# Helical minibinders for an ATP-dependent endonuclease

A surface that mixes alanines, prolines and a tryptophan with acidic side chains poses an awkward problem: a binder must cover the nonpolar groups without stranding carboxylates or backbone polar atoms away from water. Such a site, on an ATP-dependent endonuclease from Intrasporangiaceae, was the target for a series of variants of a 66-residue, two-helix minibinder. All structures and binding effects described here were inferred by computation, not observed.

Target sequence, possibly one domain of the enzyme: MEPPRPGAVARPVVLVEGESDAVVVRALLRDRAPGVGVTPMGGVTNLLRFLDRLGGPGPHVLALVDQGETRFATGALRRHGVRAESVEELAWHGVFVCERDLEEVLIRGLGPGTVVDTLAGMGEGAAFETFTRMPQWRGRPVADQLHRFAGSGSGRKARLAARLVERLDPGALPAPLDALVAAAAAVPLP

Starting binder: MSDEEFDKKMKKLYKEHKKEEKFLEEQIKNTKDEKLKEKYENALKKVQKGFAEALRVYFRRLALSQ

Predicted complex (target, then binder):
Amino acid sequence: MEPPRPGAVARPVVLVEGESDAVVVRALLRDRAPGVGVTPMGGVTNLLRFLDRLGGPGPHVLALVDQGETRFATGALRRHGVRAESVEELAWHGVFVCERDLEEVLIRGLGPGTVVDTLAGMGEGAAFETFTRMPQWRGRPVADQLHRFAGSGSGRKARLAARLVERLDPGALPAPLDALVAAAAAVPLP
Amino acid sequence: MSDEEFDKKMKKLYKEHKKEEKFLEEQIKNTKDEKLKEKYENALKKVQKGFAEALRVYFRRLALSQ
């Protein structure tokens, strides 16, 4: 997906790494910031390219990145003359950082019991039970089992994310999602 | 208020927020009394919501000043 052309009135946008992130953010913004687009970058390494095409950082360009990916955001902002090296500094420039990753944020925000119930409702209950009995996973905290299971299997991460976002309380979103939605909702539409 | 004054105020507010957040997280970790722990947990949620609202105000002002 390509950023809008320079010189046109730009629609506000949230840049995310991939499709499972986009599913979550689109759901969060549907009723709170419907005019704000969500663009999966196909990897955080593409952030600089998107900033170049969008005319640089500004309040109309937001991003959600994982904790291990902040160096790419810091580097992309630096190429545009912005020093933002801490999570705080990145937030002031519209880059919001998930502790670990978005799956971890969702699992902690909902609690592992809710995530297990959601998997069961998707027909994935038996598969998860089998996964938890594997020698390398047996006895580990259920949240860790859920995190690994969500990232295994084709398409599971996005399907689970779509169901989990439906279970979030819109009045009590987990950080950094609460901040991202607040920033997106504050941006005036053209 | 000037954009420079506003920016200073918001960044000061962020630092105060992170100090309060850190303090509450330490209290939650160290407190054995369930009722007091719950009070700290509720205070932390309020502090975190306030920070999100401060970011909303900040981004709105930035967008309007462009």
């Amino acid at each position: 997906m390509e950023p809008p052309r320079p010189g046109a009135v730009a629609r506000p946008v949230v840049l995310v790494e991939g499709e499972s992130d986009a599913v979550v953010v689109r759901a969060l913004l549907r009723d709170r910031a419907p005019g704000v687009g969500v663009t999966p970058m196909g990897g955080v390494t593409n952030l600089l390219r998107f900033l170049d095409r969008l005319g640089g950082p500004g309040p109309h360009v937001l991003a959600l990145v994982d904790q291990g990916e902040t160096r790419f955001a810091t580097g992309a902002l630096r190429r545009h003359g912005v020093r933002a090296e801490s999570v705080e500094e990145l937030a002031w420039h519209g880059v919001f950082v998930c502790e670990r990753d978005l799956e971890e944020v969702l699992i902690r925000g909902l609690g592992p019991g809710t995530v297990v119930d959601t998997l069961a409702g998707m027909g994935e209950g038996a598969a998860f039970e089998t996964f938890t009995r594997m020698p390398q996973w047996r006895g580990r905290p259920v949240a860790d089992q859920l995190h690994r299971f969500a990232g295994s299997g084709s398409g599971r991460k996005a399907r689970l994310a779509a169901r989990l976002v439906e279970r979030l309380d819109p009045g009590a979103l987990p950080a950094p999602l609460d901040a991202l939605v607040a920033a997106a909702a504050a941006v005036p539409l053209p | 208020m000037s954009d420079e004054e506003f920016d200073k105020k918001m960044k000061k507010l962020y630092k105060e927020h992170k100090k309060e957040e850190k303090f509450l997280e330490e209290q939650i970790k160290n407190t054995k009394d369930e009722k007091l722990k719950e009070k700290y947990e509720n205070a932390l949620k309020k502090v975190q919501k306030g920070f999100a609202e401060a970011l909303r105000v900040y981004f709105r002002r930035l967008a309007l000043s462009q």

Each candidate was made by editing the template, the best binder up to that point, and was compared with it.

## Around the target's Trp92

Candidate 1 carried Tyr14Phe + Gln48Glu + Phe59Met + Leu62Lys. The binder's Tyr14 had rested on target Glu88 and Trp92, and its Gln48 had grazed target Asp178. Its Phe59 had lain among target Pro59, Gly94, Phe96 and Ala183, with its Leu62 against the same proline. The combination was predicted to be damaging. No reliable bound structure emerged, but losing a ring and adding a charge beside the proline may have weakened nonpolar packing.

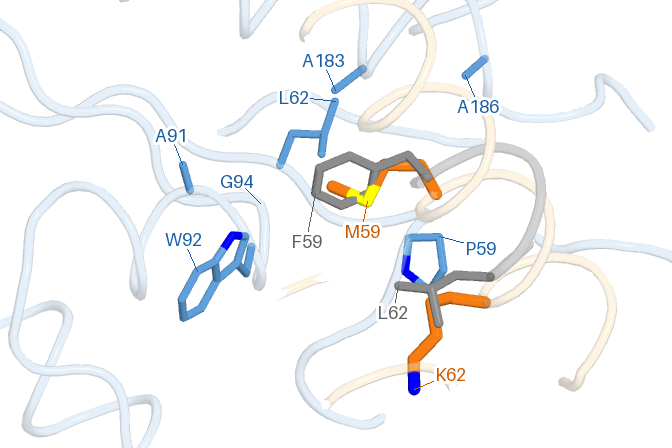
Phe59Met + Leu62Lys, with old side chains in gray, new ones in orange, and target residues including Pro59, Trp92 and Gly94 in blue. Dashes in these pictures mark polar contacts in a single prediction; some don't hold up in repeat predictions, and the text doesn't count them.

Candidate 2, Tyr14Lys + Tyr58Leu, replaced a tyrosine on each helix. Both had touched target Trp92, and the first also target Glu88. The prediction was that the pair would be damaging, and the binder's placement was uncertain. Aromatic rings plausibly covered the broad indole better than these replacements could.

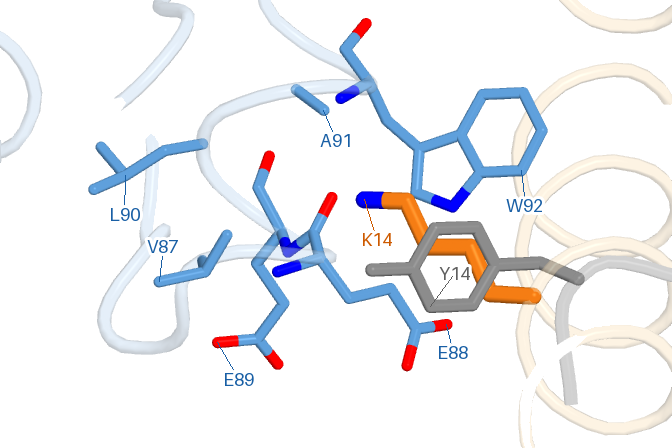
Tyr14Lys, overlaid on the template's pose beside target Glu88 and Trp92.

In candidate 3, Tyr58Trp + Arg60Leu enlarged a ring lying on target Trp92 and removed an arginine that skimmed target Ala186. These edits were predicted to be damaging. Without a dependable model of the complex, crowding of the target's tryptophan remained only a possibility.

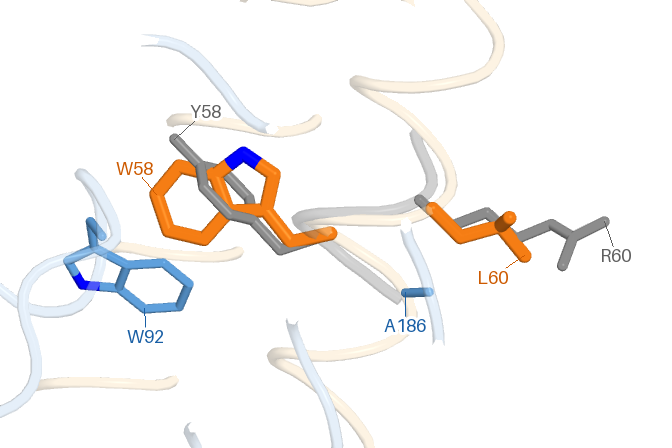
Tyr58Trp + Arg60Leu, superimposed on the template near target Trp92 and Ala186.

## The face of the binder's second helix

Candidate 4 combined Glu25Lys + Arg56Gly. The glutamate, on helix 1, had made no steady contact, whereas the arginine, on helix 2, had leaned on target Ala182 and Ala186. The pair was predicted to be advantageous, and both edits entered the template. The lysine found no regular partner, and the glycine only brushed the two alanines. Binder Ala52 gained target Ala179, binder Phe59 exchanged target Phe96 for target Leu62, and binder Glu21 came near the like charge of target Glu88. Removing a long side chain may have let the helix settle, although neither edit was tested alone.

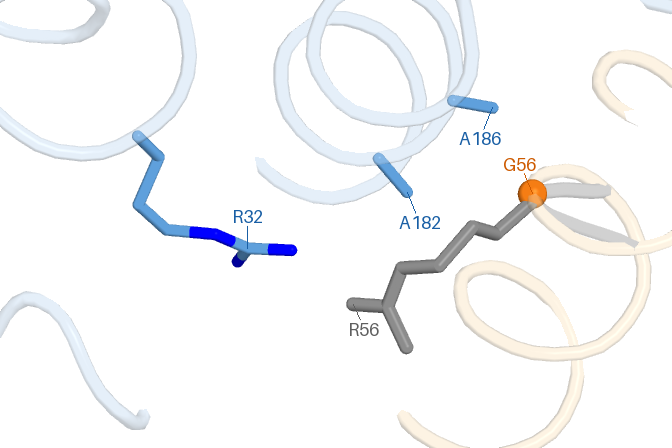
Arg56Gly opposite target Arg32, Ala182 and Ala186.

Candidate 5 introduced Lys49Tyr + Tyr58Trp + Phe59Arg + Leu64Val. On the target, the old lysine had grazed Gly171 and Asp178, the tyrosine had covered Trp92, the phenylalanine had occupied a pocket formed by Pro59, Leu62, Trp92, Gly94 and Ala183, and the leucine had skimmed Pro188. The predicted effect was severely damaging, with no credible binding geometry. Burying an arginine's charge in that largely nonpolar pocket was one likely cost.

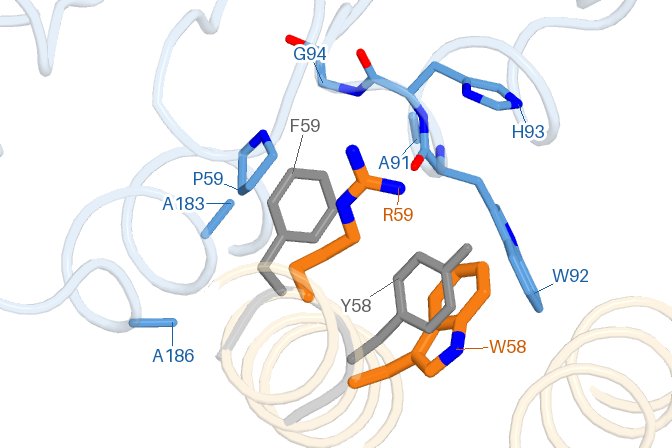
Phe59Arg + Tyr58Trp, laid over the template's pose among target Pro59, Trp92 and Gly94.

Gln48Phe + Ala52Ser + Phe59His + Leu62Phe made up candidate 6. The glutamine had lightly met target Ala175 and Asp178, and the alanine had sat against target Asp178 and Ala179. The phenylalanine had filled the pocket, while the leucine had flanked target Pro59. Together the edits were predicted to be strongly damaging. New contacts could not be assigned, but serine and histidine may have been too polar for these packed positions.

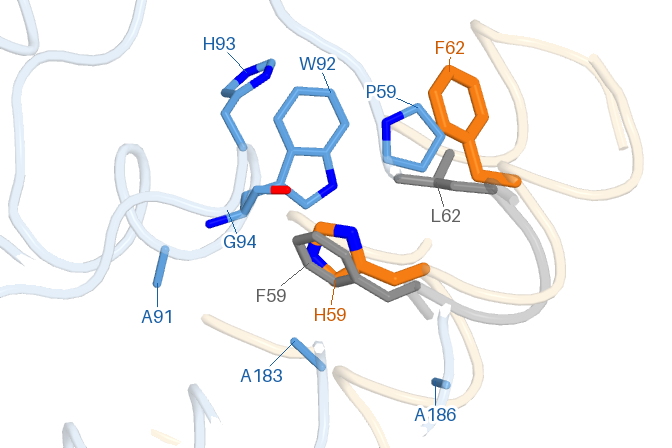
Phe59His + Leu62Phe near target Pro59, Trp92 and Ala183.

Candidate 7, Leu55Phe + Arg60Val, altered a leucine lodged against target Phe96 and Ala179 and an arginine lying along target Ala186. A severely damaging effect was predicted, and the binder had no settled position. A rigid ring may not have fitted the leucine's space.

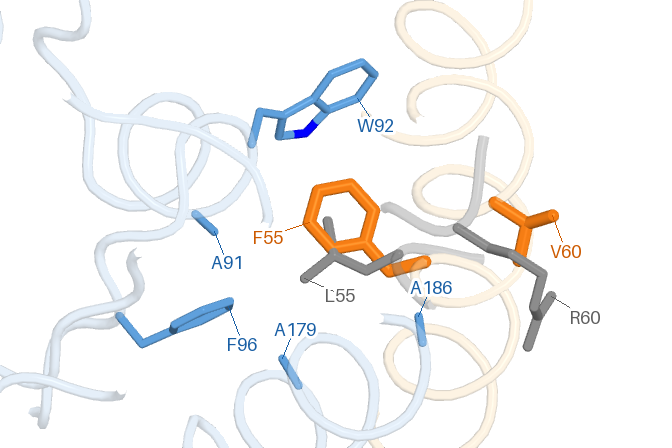
Leu55Phe + Arg60Val, overlaid on the template beside target Phe96, Ala179 and Ala186.

Candidate 8 spanned both helices with Lys11Gln + Tyr14Glu + Leu55Tyr + Gly56Ile. The old residues' target partners had been Trp92 for the lysine, Glu88 and Trp92 for the tyrosine, Phe96 and Ala179 for the leucine and, marginally, Ala182 and Ala186 for the glycine. This set was predicted to be highly damaging and gave no trustworthy complex. Repulsion from target Glu88 and extra bulk beneath helix 2 were both plausible causes.

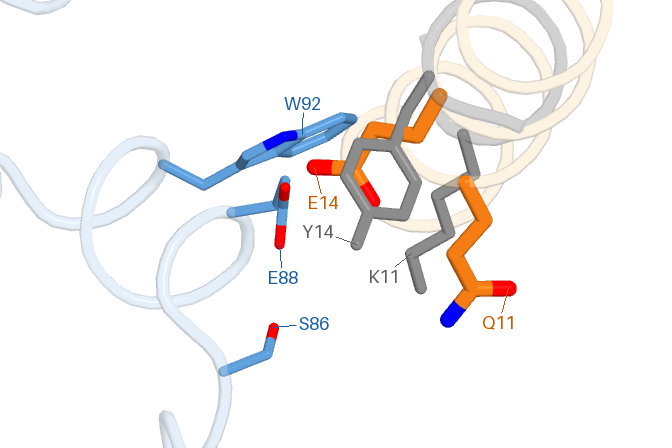
Tyr14Glu + Lys11Gln, placed on the template's pose near target Ser86, Glu88 and Trp92.

## The target's loops and their neighbours

Candidate 9 paired Tyr14His + Ala63Trp. The tyrosine had touched target Glu88 and Trp92, and the alanine, near the end of helix 2, had met target Pro59 and Pro188. Predicted to be strongly advantageous, both edits were carried forward. The tryptophan kept both prolines and also reached target Ala10, Arg11, Pro12, His60 and Val187. The new histidine retained only target Glu88, which binder His17 now touched as well. An indole bridging several loops seemed the likelier source of the gain, though its effect was not isolated.

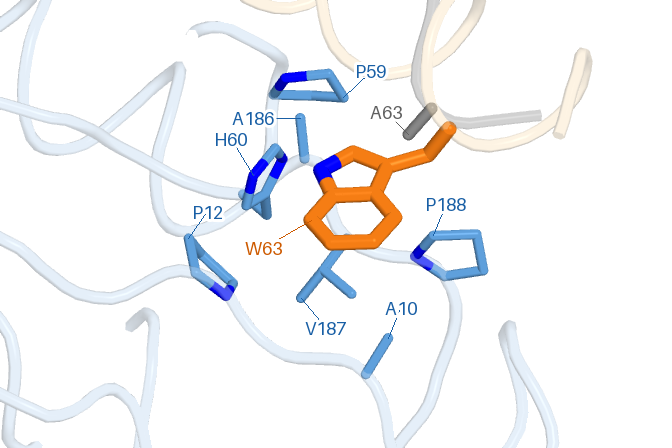
Ala63Trp among target Ala10, Pro12, Pro59, His60, Val187 and Pro188.

In candidate 10, His17Tyr + Lys18His + Leu62Ile + Trp63Met changed two residues resting on target Glu88, the leucine beside target Pro59 and the tryptophan spanning the loops. The outcome was predicted to be severely damaging. The bound arrangement was unresolved, but a slender methionine probably could not cover the surface that the indole had.

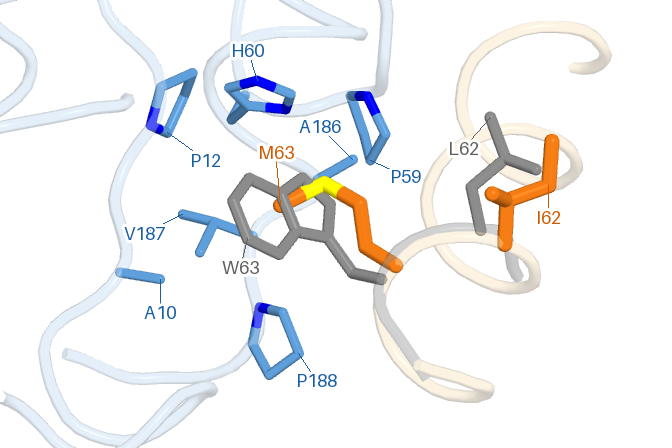
Trp63Met + Leu62Ile, superimposed on the template near target Pro12, Pro59 and Pro188.

Candidate 11, Leu55Tyr + Arg60Phe, replaced the leucine now enclosed by target Ala91, Trp92, Phe96 and Ala183, and the arginine on target Ala186. The edits were predicted to be very damaging, and no convincing placement was found. Every candidate with a ring at binder position 55 had fared poorly, suggesting limited room, although each carried other edits.

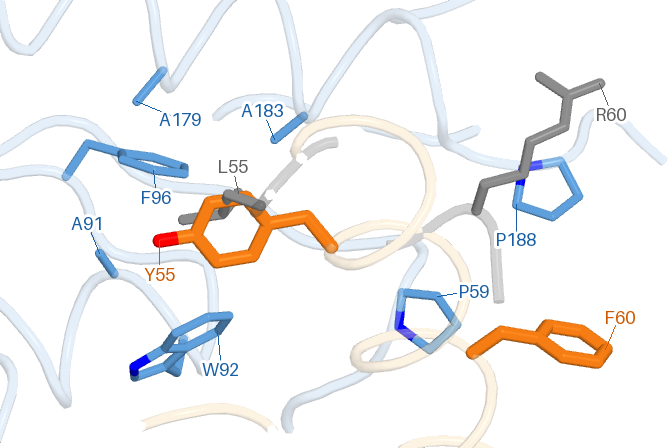
Leu55Tyr + Arg60Phe with target Ala91, Trp92, Phe96 and Pro188.

## From the target's acidic edge to the pocket

Candidate 12 carried Glu21Asp + Phe51Asn. The glutamate had stood near target Glu88, and the phenylalanine had covered target Glu88, Ala91 and Trp92. This pair was predicted to be damaging. Neither new residue held a steady contact. Binder Arg60 gained a hydrogen bond to the backbone of target Ala186, but binder His17 left target Glu88, binder Trp63 left target Ala10, and binder Lys25 lost a salt bridge it had by then formed with target Glu99. The lost contacts apparently outweighed any relief of repulsion.

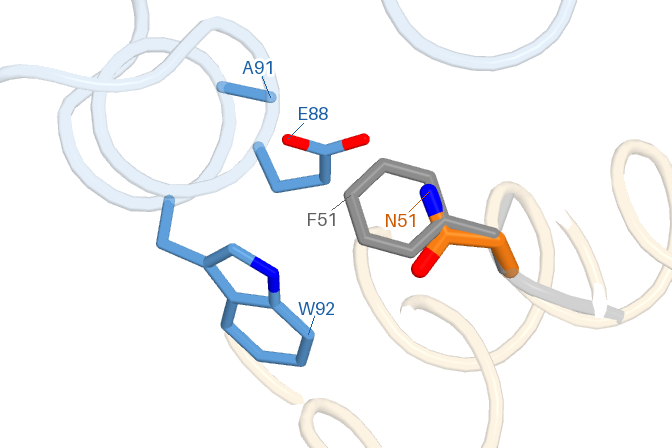
Phe51Asn facing target Glu88, Ala91 and Trp92.

Tyr58Phe + Gln66Lys, in candidate 13, removed the hydroxyl from a ring on target Trp92 and replaced the terminal glutamine that brushed target Pro59. The predicted result was severely damaging, with no well-defined complex. The earlier contacts did not explain so large an effect.

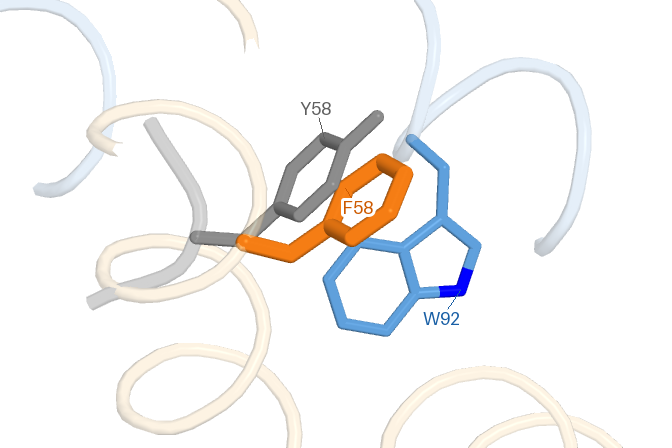
Tyr58Phe, laid over the template's pose beside target Trp92.

Candidate 14, Ala54Ile + Phe59Val, edited an alanine at the fringe of target Trp92 and the phenylalanine in the pocket. It was predicted to be strongly damaging. No firm geometry was obtained, but valine probably underfilled the pocket, and two β-branched residues may have destabilized the helix.

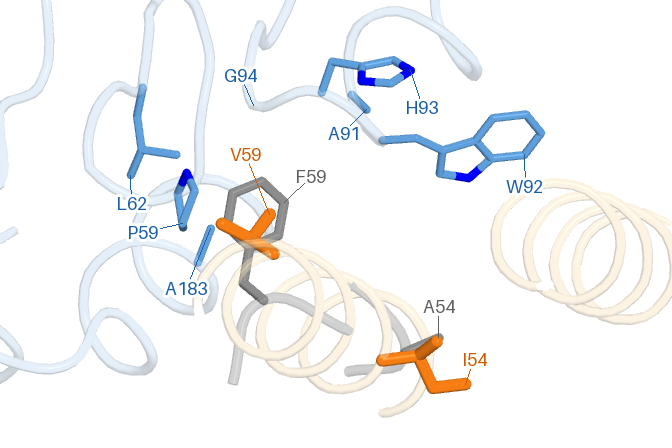
Phe59Val + Ala54Ile near target Pro59, Leu62, Trp92 and Ala183.

In candidate 15, Met10Arg + Arg60Trp replaced side chains lying against target Trp92 and Ala186, respectively. These changes were predicted to be highly damaging and left the binding mode uncertain. Either the charge replacing methionine or the bulky indole could have been responsible.

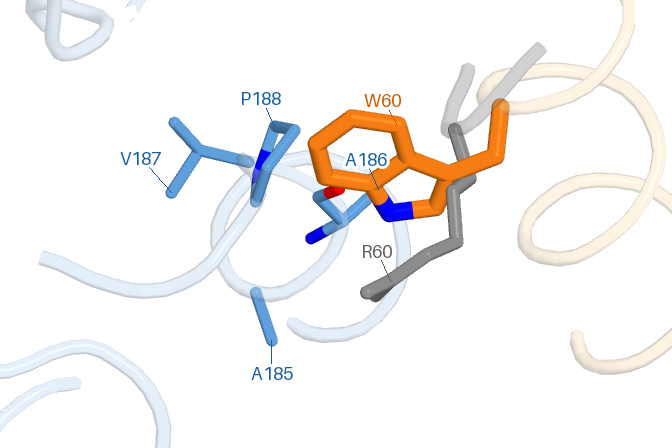
Arg60Trp, overlaid on the template near target Ala186, Val187 and Pro188.

Candidate 16 combined His14Phe + Lys18Glu + Glu21Ile + Phe59Tyr. The histidine and lysine had touched target Glu88, the glutamate had stood close to it, and the phenylalanine had filled the pocket. The set was predicted to be advantageous and was kept. Binder Tyr59 preserved most of the ring's packing while hydrogen-bonding to the backbone of target Ala91, Trp92 and Gly94. Binder Phe14 met target Trp92, and binder Ile21 only grazed target Glu88. Binder Glu18 hydrogen-bonded to target Ser86, though it lay against the like-charged target Glu88.

Elsewhere, the binder's Lys11 gained target Trp92, its Leu55 gained target Ala179, and its Lys15 formed a salt bridge with target Glu89. Its Met10 and Phe51 left target Trp92, and its His17 left target Glu88. A hydroxyl satisfying backbone groups in the pocket offered an attractive explanation, but the four edits could not be separated.

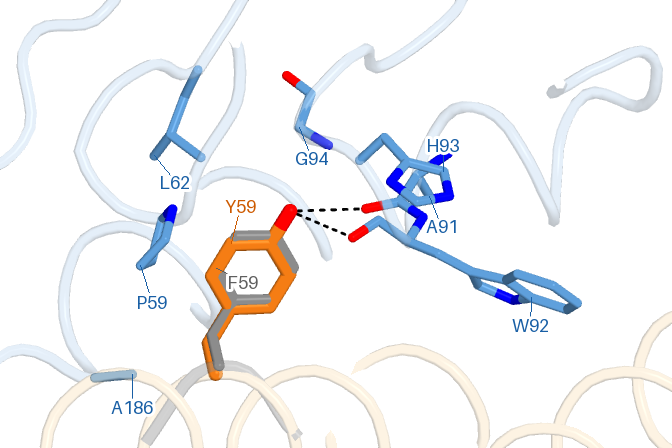
Phe59Tyr among target Pro59, Leu62, Ala91, Trp92 and Gly94.

## The interface as a whole

Candidate 16 was the best overall, with a confidently modelled interface. Relative to the start, its Tyr14Phe + Lys18Glu + Glu21Ile + Glu25Lys + Arg56Gly + Phe59Tyr + Ala63Trp were together predicted to be strongly advantageous.

Final binder: MSDEEFDKKMKKLFKEHEKEIKFLKEQIKNTKDEKLKEKYENALKKVQKGFAEALGVYYRRLWLSQ

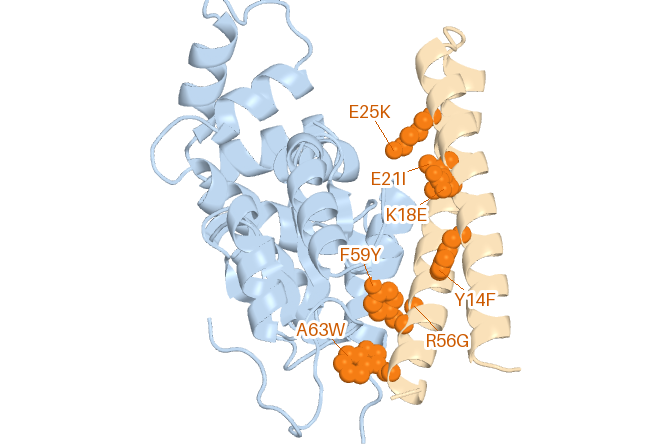
The final complex, with the target in pale blue, the binder in pale orange and side chains that differ from the start as orange spheres.

The predictions favored a binder whose second helix carried most of the packing: Tyr59 to fill the pocket and bond to its backbone, Trp63 to span the target's loops, Leu55 against target Phe96, and Phe51 over target Glu88 and Ala91. They favored small residues at binder positions 52 and 56, with binder Tyr58, Arg60 and Leu62 retained. On helix 1, the preferred arrangement set Phe14 and Lys11 against target Trp92, and lysines at 15 and 25 opposite target Glu89 and Glu99.

They disfavored binders with a ring at 55, a charge at 14, asparagine at 51, methionine in place of tryptophan at 63, or methionine, valine, histidine or arginine at 59. Because every candidate combined edits, each of these positional preferences remained an inference.